Designing an antibody Fv against elongation factor 1-beta

Target, elongation factor 1-beta from Methanocella arvoryzae: MADVVASIRVMPDSADRDLNELMDALKAAVPAGTKFQKFELKPIAFGLKAIMATVTVDDSEGGTEPVEEAWSKVPGVESVNVEATGRAF

Starting Fv: VH: QVQLVQSGAEVKKPGASVKVSCKGSGYDFEVLNIHWVRQAPGQRLEWIGEILPLFGTAKYNQKFKGRVTLTVDISASTAYMELSSLRSEDTAVYYCARGDYINYADLFDIWGQGTLVTVSS VL: DVVMTQSPLSLPVTPGEPASISCRSSQSLLHSNGKNYLNWYLQKPGQSPQLLIYGVSNRFSGVPDRFSGSGSGTDFTLKISRVEAEDVGVYYCMQYLHSPYTFGQGTKVEIK

Predicted structure:
């Protein structure tokens, strides 16, 4: 079913963004064909943290493009970048 | 810099086991598969299996029929290959390789330096 | 297991001249998605293998454009348009469509 594992970096639009609320919104926006695995927070600069997401996706159903599109539209998201992909099994 | 560093050479007697380590650095270790490949003297490369660190799931070449076990320690960014019931034909250089997956291609884009395992009586 | 057969097994070349390596598989490597599951690797003397070409024809990062790959189904070719001294070593094709993944015997390219 899901055959790709991906690491995705989500940047909040400010250091003042409530990351717990943002992570909840990201989870709620996960599209069909994407399976959420986990978030981890990664400090970038003073006060600003990246949300590092791990998901699995079905490459035959658009891979990571649906979750990239959905997450880019969540209020408070500055950018969404896929950093690594591997084969899930 | 992305690299895979393997444990040192081993000399074993027939019937023993060997466990080779492969430490990854410079990339997201959990997300990319680790493949194991060996090369006996004068022979072609031979795929042993692969493991996805995130889930700890492994696939094996059935040729090894349960003699091989692949594991990971995510906190140490290290993969392990254990081969049991060693025989002289298991003498080979054992490599780990990272499975960077792009557009259905399983790339094996970074390889460890190799670990010589010698099995002799 | 899918058997990968390379020819020639030994390929002495004069520097500056072309080289061509054939790889044949005992089963088709063409998936219903239209892609062929074939890579090429080079193992230079005393070194680990390194990726040259993935998915038949895509050069990996840093690989010179004198290397090219082609083919489909069961027949694949790696070409080096002008062999240089740094190109010596053993070239392997690998299929990754069918489990277990399998390699060819290798083609040793050396300067004569």
């Amino acid at each position: 079913m899901a055959d790709v594992v991906a690491s995705i970096r989500v940047m909040p639009d400010s250091a003042d963004r409530d990351l717990n609320e943002l992570m909840d919104a990201l989870k709620a926006a996960v599209p069909a064909g994407t399976k959420f695995q986990k978030f981890e927070l990664k400090p970038i600069a003073f006060g600003l943290k990246a949300i590092m997401a791990t998901v699995t996706v079905d490459d035959s159903e658009g891979g990571t493009e649906p979750v990239e599109e959905a997450w880019s539209k969540v209020p408070g998201v500055e950018s969404v970048n896929v950093e690594a992909t591997g084969r899930a099994f | 810099q992305v690299q895979l560093v393997q444990s040192g050479a081993e000399v074993k007697k027939p019937g023993a086991s060997v466990k080779v380590s492969c430490k990854g650095s410079g990339y997201d270790f959990e997300v990319l598969n680790i493949h194991w490949v060996r090369q006996a003297p004068g022979q072609r490369l031979e795929w042993i299996g692969e493991i996805l660190p995130l889930f700890g799931t492994a696939k094996y070449n059935q040729k090894f029929k349960g003699r091989v076990t692949l594991t990971v320690d995510i906190s140490a960014s290290t993969a392990y290959m254990e081969l049991s019931s060693l025989r002289s034909e298991d003498t080979a250089v054992y490599y780990c390789a990272r499975g960077d997956y792009i557009n259905y291609a399983d790339l094996f884009d970074i390889w460890g330096q190799g670990t010589l395992v010698t099995v002799s009586s | 297991d899918v058997v990968m057969t390379q020819s020639p097994l030994s390929l002495p070349v004069t520097p500056g001249e072309p080289a061509s390596i054939s790889c044949r598989s005992s089963q088709s490597l063409l998936h219903s998605n239209g892609k062929n599951y074939l890579n090429w690797y080079l193992q230079k003397p005393g070194q680990s293998p390194q990726l040259l070409i993935y998915g038949v024809s895509n050069r990996f990062s840093g690989v010179p454009d004198r290397f090219s790959g082609s083919g489909s189904g069961t027949d694949f070719t790696l070409k080096i348009s002008r062999v240089e001294a740094e190109d010596v070593g053993v070239y392997y094709c690998m299929q990754y469509l069918h489990s277990p993944y399998t390699f060819g015997q290798g083609t040793k390219v050396e300067i004569k």

The site spans several target strands, including V5, S7, K38 and T54, and the C-terminal stretch from A84 to F89. The VH loops make nearly all the starting contacts, with VH E50 and VH D106 forming salt bridges to target R87.

Every structure and binding effect here is a prediction, not a measurement. Binder residues are marked VH or VL, and unmarked residues belong to the target. Numbering runs sequentially along each chain. Each trial mutates the parent, meaning the best design so far.

1. Problem: Is VH D100E/D106Y an upgrade? Solution: Yes, a predicted upgrade, and it becomes the parent. In CDR-H3, VH Y106 packs against target R87 where the aspartate made a salt bridge, and the longer VH E100 brushes E83 and A84 as well as T85. Target R87 also loses its bridge to VH E50 and its closeness to the like-charged VH K59. Added packing may outweigh the lost bridges, but neither mutation can be credited alone.

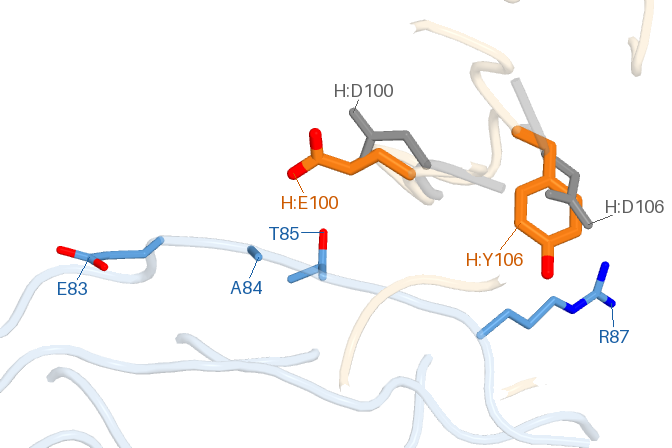
VH D100E/D106Y near target E83, A84, T85 and R87, with old side chains gray, new ones orange and target residues blue. In every panel, a dashed line is a polar contact in that particular model; the discussion ignores those that don't recur across predictions.

2. Problem: If VH L54W/A58W/E100S were made, would binding suffer? Solution: No, predicted binding holds steady, and the parent stays. In CDR-H2, VH W54 turns light contact into packing against target V5, Q37, K38 and T54, while VH W58, like the alanine, only grazes F89. VH S100 reaches only T85, and VH D28 loses its hydrogen bond to S7. Gains and losses may cancel.

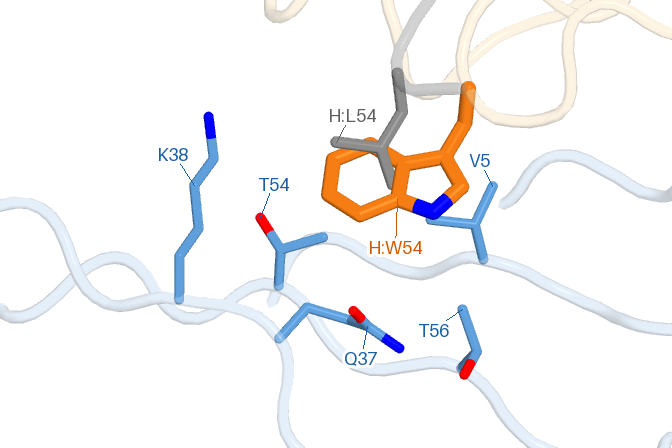
VH L54W near target V5, Q37, K38, T54 and T56.

3. Problem: Does VH N33E/Y106R bind better or worse than the parent? Solution: Far worse, by prediction. In the parent, VH N33 of CDR-H1 hydrogen-bonds to the backbone of target R87, and VH Y106 packs against the same residue. The variant cannot be placed reliably, so its contacts are unknown. An acid facing the backbone and an arginine beside R87 are both plausible liabilities.

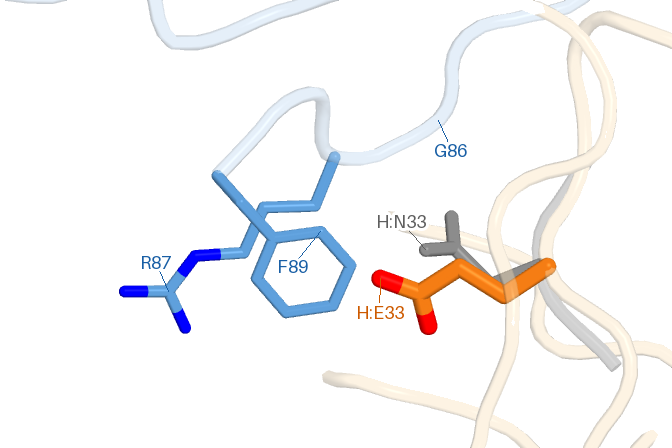
VH N33E near target G86, R87 and F89.

4. Problem: Is VH D28S/F55S/Y101E an upgrade? Solution: No, a large predicted downgrade. VH S28 keeps the hydrogen bond to target S7, but VH S55 gives up the phenylalanine's packing against Q37 and T56. VH E101 gains a salt bridge to R87, yet loses the tyrosine's contacts with V4 and G86 and sits near the acidic D59. Removing the aromatic rings is a likely cause, though their shares cannot be separated.

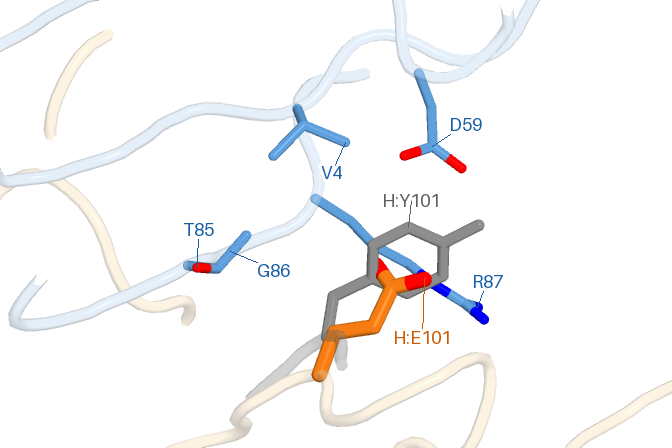
VH Y101E near target V4, D59, T85, G86 and R87.

5. Problem: Would binding suffer with VL Y101F? Solution: No, it is expected to hold steady, and the parent stays. This CDR-L3 tyrosine only grazes target R87 in the parent, and phenylalanine makes no lasting contact. Meanwhile VH Y106 gains a hydrogen bond to R87, and VH L32 loses packing against A84. The VL hydroxyl appears dispensable.

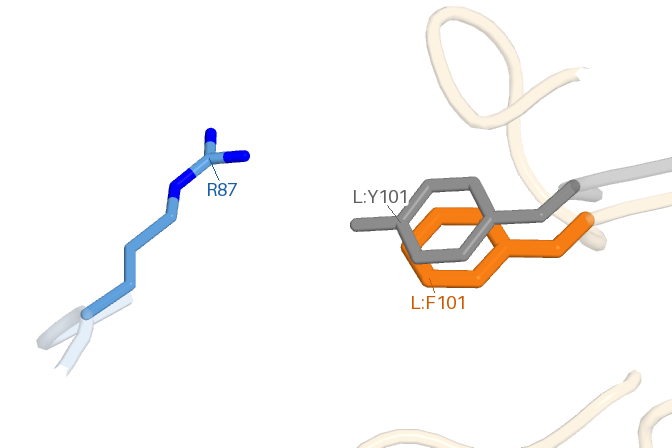
VL Y101F near target R87.

6. Problem: You are deciding whether to order VH N103R. Does it bind better or worse than the parent? Solution: Neither; predicted binding is about the same, and the mutation is not kept. The CDR-H3 asparagine has no stable partner, whereas arginine forms a salt bridge with target D59. Elsewhere, VH L52 loses packing against V5. The new bridge may barely repay the cost of drawing its charges out of water.

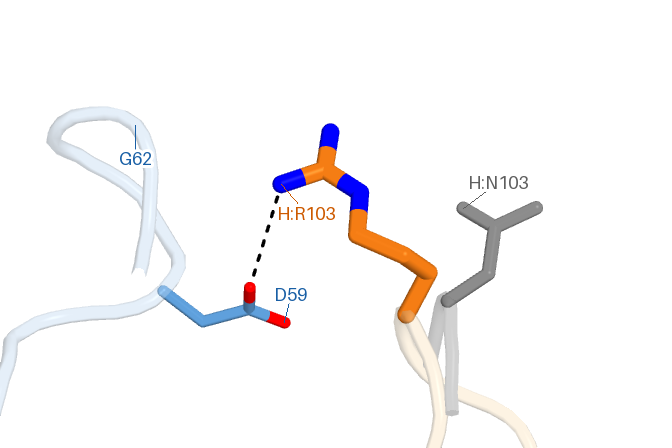
VH N103R near target D59 and G62.

7. Problem: Is VH N33R/L52W/K59Y an upgrade? Solution: No, the prediction is a severe downgrade. In the parent, VH N33 bonds to the target R87 backbone, VH L52 rests against V5 and A88, and VH K59 lies against F89. No dependable pose emerges for the variant. The bulkier side chains might crowd the target's tail, but there are no contacts to confirm this.

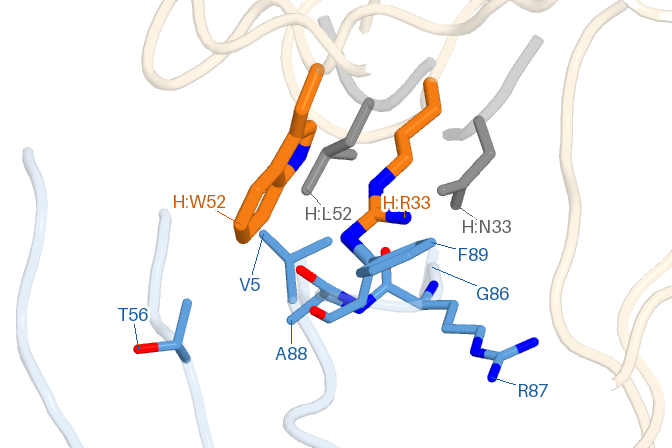
VH N33R/L52W near target V5, T56 and G86 to F89.

8. Problem: If VH G99A and VL S99D/Y101F were made together, would binding suffer? Solution: No, predicted binding improves slightly, making this the parent. VH A99 adds a faint contact with target T85 that glycine lacks. VL D99, like the serine, has no steady partner, and VL F101 drops a light touch on R87. VH Y106 gains a hydrogen bond to R87, as it does without benefit in trial 5. The gain therefore seems to need at least one of the mutations at VH 99 and VL 99, though the contacts explain little.

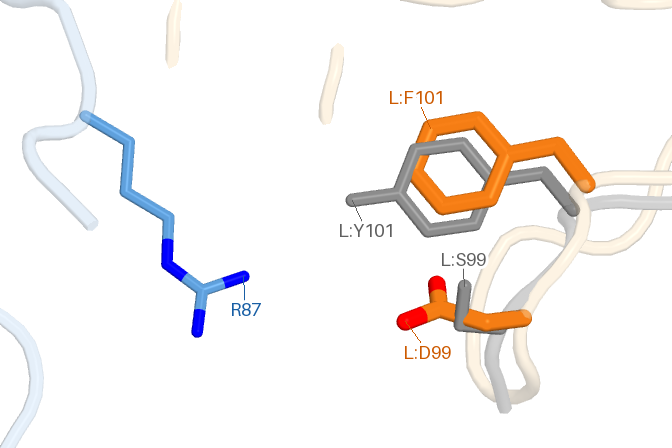
VL S99D/Y101F with target R87.

9. Problem: Does VH E30S/T57S/E100N bind better or worse than the parent? Solution: Slightly worse, as computed. Shortening VH E30 in CDR-H1 removes its salt bridge with target K38, and nearby VH D28 and VH V31 lose their hold on S7. VH S57 packs more closely against F89 and VH N100 bonds to the T85 backbone, but these gains apparently fall short of the losses.

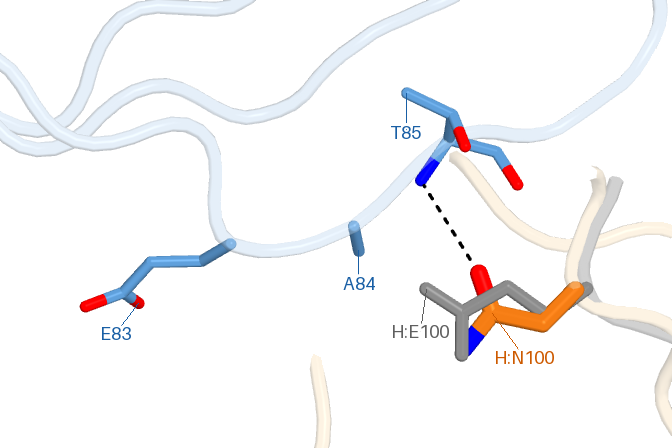
VH E100N near target E83, A84 and T85.

10. Problem: Is VH L54F an upgrade? Solution: No, more of a predicted sidegrade, so leucine stays. The ring keeps the contact with target T54 and exchanges V5 for Q37, while VH F55 picks up V5 and A88. Together with the tryptophan in trial 2, this suggests that the position accepts larger hydrophobic side chains without rewarding them.

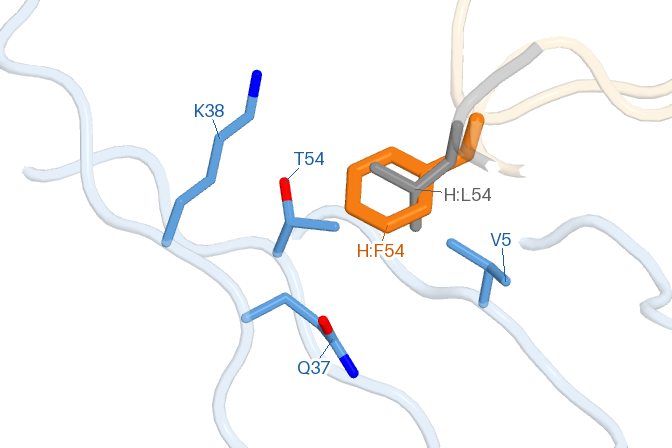
VH L54F near target V5, Q37, K38 and T54.

11. Problem: Would binding suffer with VH V31I/T57N/Y106I? Solution: No, modelled binding holds level, and the parent is unchanged. VH I31 adds packing against target A84 but loses the backbone hydrogen bond to G86. VH N57 turns a light touch on F89 into packing and a bond to its backbone. VH I106 still packs against R87 without the tyrosine's hydrogen bond, and VH D28 lets go of S7. The exchanges seem to balance.

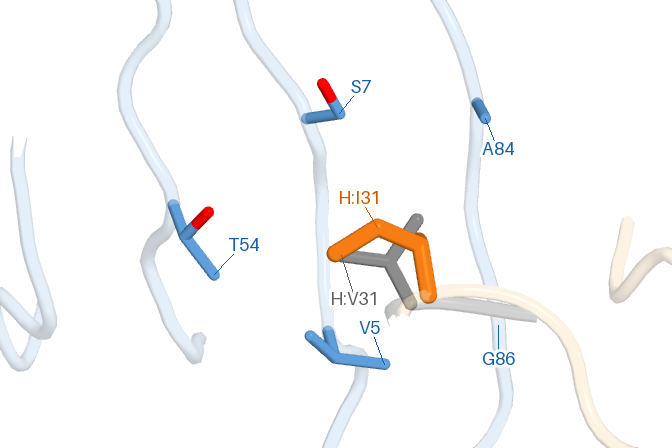
VH V31I near target V5, S7, T54, A84 and G86.

12. Problem: You are considering VH E100Y/Y106W. Does it bind better or worse than the parent? Solution: Worse; predicted binding drops. VH Y100 only skims target E83 to T85, as glutamate does, and VH W106 packs against R87 but loses the hydrogen bond. Isoleucine also loses that bond in trial 11 with no overall drop, so added bulk at either position may be part of the cost.

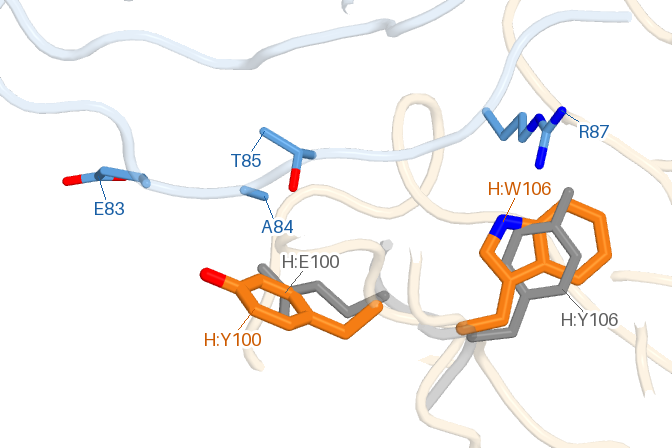
VH E100Y/Y106W near target E83, A84, T85 and R87.

13. Problem: Is VH L32P/L52S with VL H31R an upgrade? Solution: No, a steep computed downgrade. VH P32 keeps contact with target A84 but loses T85, and VH S52 leaves V5 and A88 for F89. VL 31, in CDR-L1, has no lasting contact before or after. VH Y101 also loses its backbone-to-backbone bond with T85 and its packing against G86, suggesting that one or both leucines help seat the target's last strand.

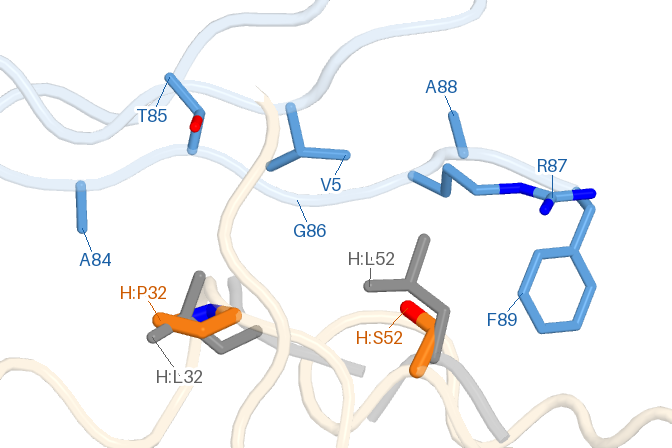
VH L32P/L52S near target V5 and A84 to F89.

14. Problem: If VH V31N/E50Y/A99S were made, would binding suffer? Solution: Yes, predicted binding suffers greatly. In the parent, VH V31 packs against target V5 and S7 and pairs its backbone with G86, VH E50 lies against F89, and VH A99 grazes T85. The variant's pose is too uncertain to interpret. A polar group beside V5 or crowding by the tyrosine could contribute.

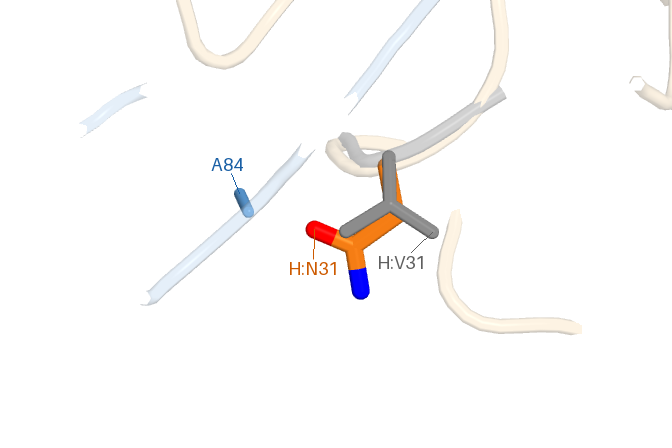
VH V31N near target A84, with the parent superimposed on the variant's pose.

15. Problem: Does VH V31H/E100Y/Y106W bind better or worse than the parent? Solution: Worse, according to the prediction. VH H31 trades packing against target V5 for a hydrogen bond to T54. VH Y100 has no stable contact, and VH W106 packs against G86 and R87 without a hydrogen bond. The latter two mutations already fare worse in trial 12, so histidine offers no rescue but cannot be singled out for blame.

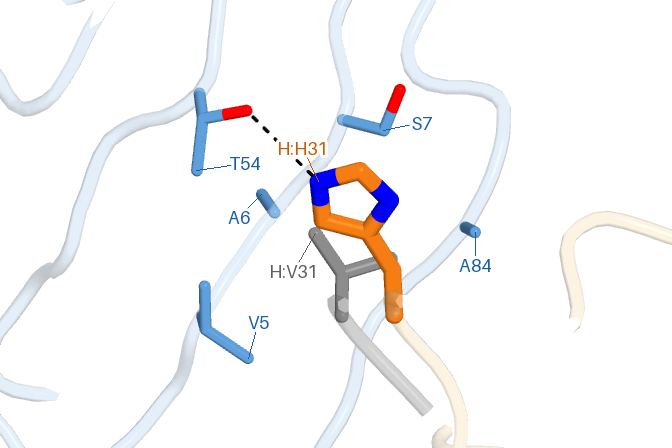
VH V31H near target V5, A6, S7, T54 and A84.

16. Problem: Is VH D28L/Y106D an upgrade? Solution: No, a computed sidegrade, and the parent stays. VH L28 gives up the hydrogen bond to target S7 and only brushes S7, E40 and M52. VH D106 replaces the ring's packing and hydrogen bond with a salt bridge to R87, and the bridge from VH E50 returns. R87 seems to accept either kind of partner, which cautions against crediting trial 1 to tyrosine alone.

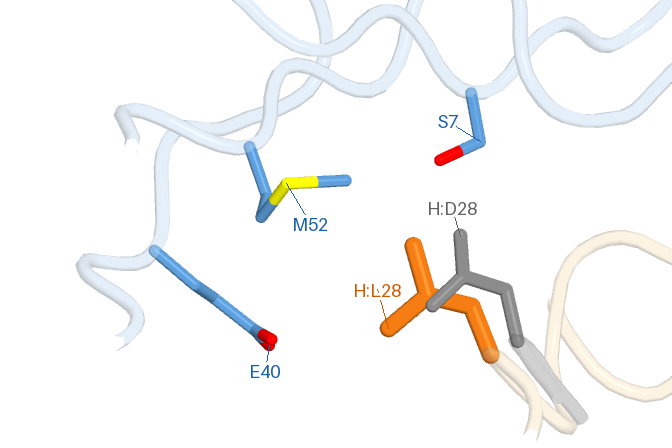
VH D28L near target S7, E40 and M52.

17. Problem: Would binding suffer with VH D28N? Solution: No, it is predicted to improve slightly, and this becomes the parent. The CDR-H1 asparagine keeps the hydrogen bond to target S7, though it packs less against it. Removing a negative charge in the neighbourhood of target E40 while preserving that bond may explain the small gain.

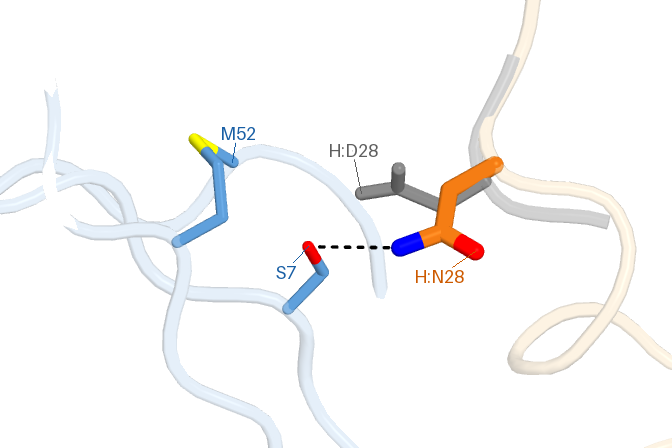
VH D28N near target S7 and M52.

18. Problem: You could order VH N28G/N33D/L52V. Does it bind better or worse than the parent? Solution: Far worse; predicted binding falls sharply. VH G28 loses the bond to target S7, and the shorter VH V52 keeps A88 but exchanges V5 for F89. VH D33 still bonds to the R87 backbone but no longer packs against that residue. Lost contacts and a new charge in the interface may all contribute.

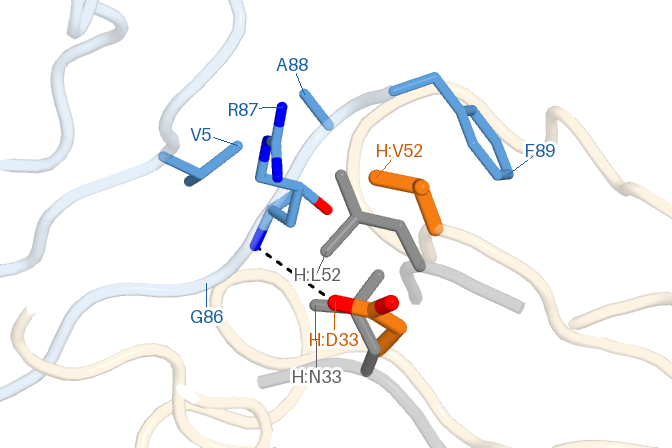
VH N33D/L52V near target V5 and G86 to F89.

The best design overall comes from trial 17 and carries VH D28N/G99A/D100E/D106Y and VL S99D/Y101F. It is predicted to bind far better than the start, with moderate confidence in the modelled interface.

Final Fv: VH: QVQLVQSGAEVKKPGASVKVSCKGSGYNFEVLNIHWVRQAPGQRLEWIGEILPLFGTAKYNQKFKGRVTLTVDISASTAYMELSSLRSEDTAVYYCARAEYINYAYLFDIWGQGTLVTVSS VL: DVVMTQSPLSLPVTPGEPASISCRSSQSLLHSNGKNYLNWYLQKPGQSPQLLIYGVSNRFSGVPDRFSGSGSGTDFTLKISRVEAEDVGVYYCMQYLHDPFTFGQGTKVEIK

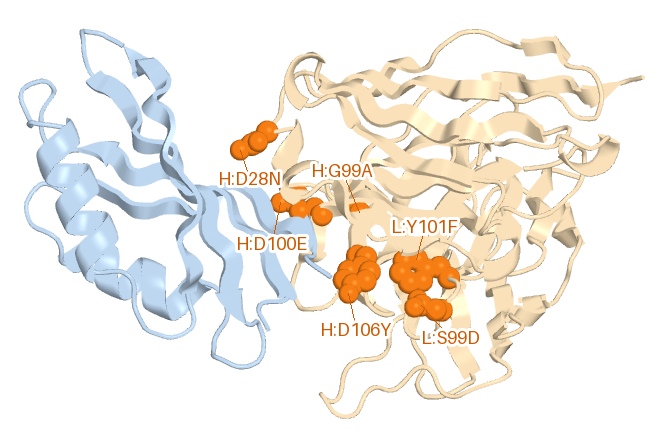
The final complex, with the target pale blue, the binder pale orange and side chains that differ from the start as orange spheres.

Against this target, the predictions favor a binder that holds the last strand and tail through backbone hydrogen bonds surrounded by packing. VH V31 pairs with target G86, VH Y101 pairs with T85 while covering V4 and D59, and VH N33 bonds to the R87 backbone. Around them, the favored side chains are aliphatic at VH 31, VH 32 and VH 52, facing V5, A84, T85 and A88, and aromatic at VH 55, facing Q37 and T56.

They also favor a neutral hydrogen-bonding partner for S7 at VH 28, and probably an acid for K38 at VH 30. Tyrosine at VH 106 suits R87, although variants with aspartate or isoleucine there hold level. A larger ring-bearing side chain at VH 54 or a salt bridge from VH 103 brings no predicted gain.

The predictions argue against charging VH 33, replacing the leucines at VH 32 and VH 52, stripping the rings from VH 55 and VH 101, and combining VH E100Y/Y106W or VH V31N/E50Y/A99S. These warnings all come from grouped mutations, so they apply more firmly to the combinations tried than to any single residue.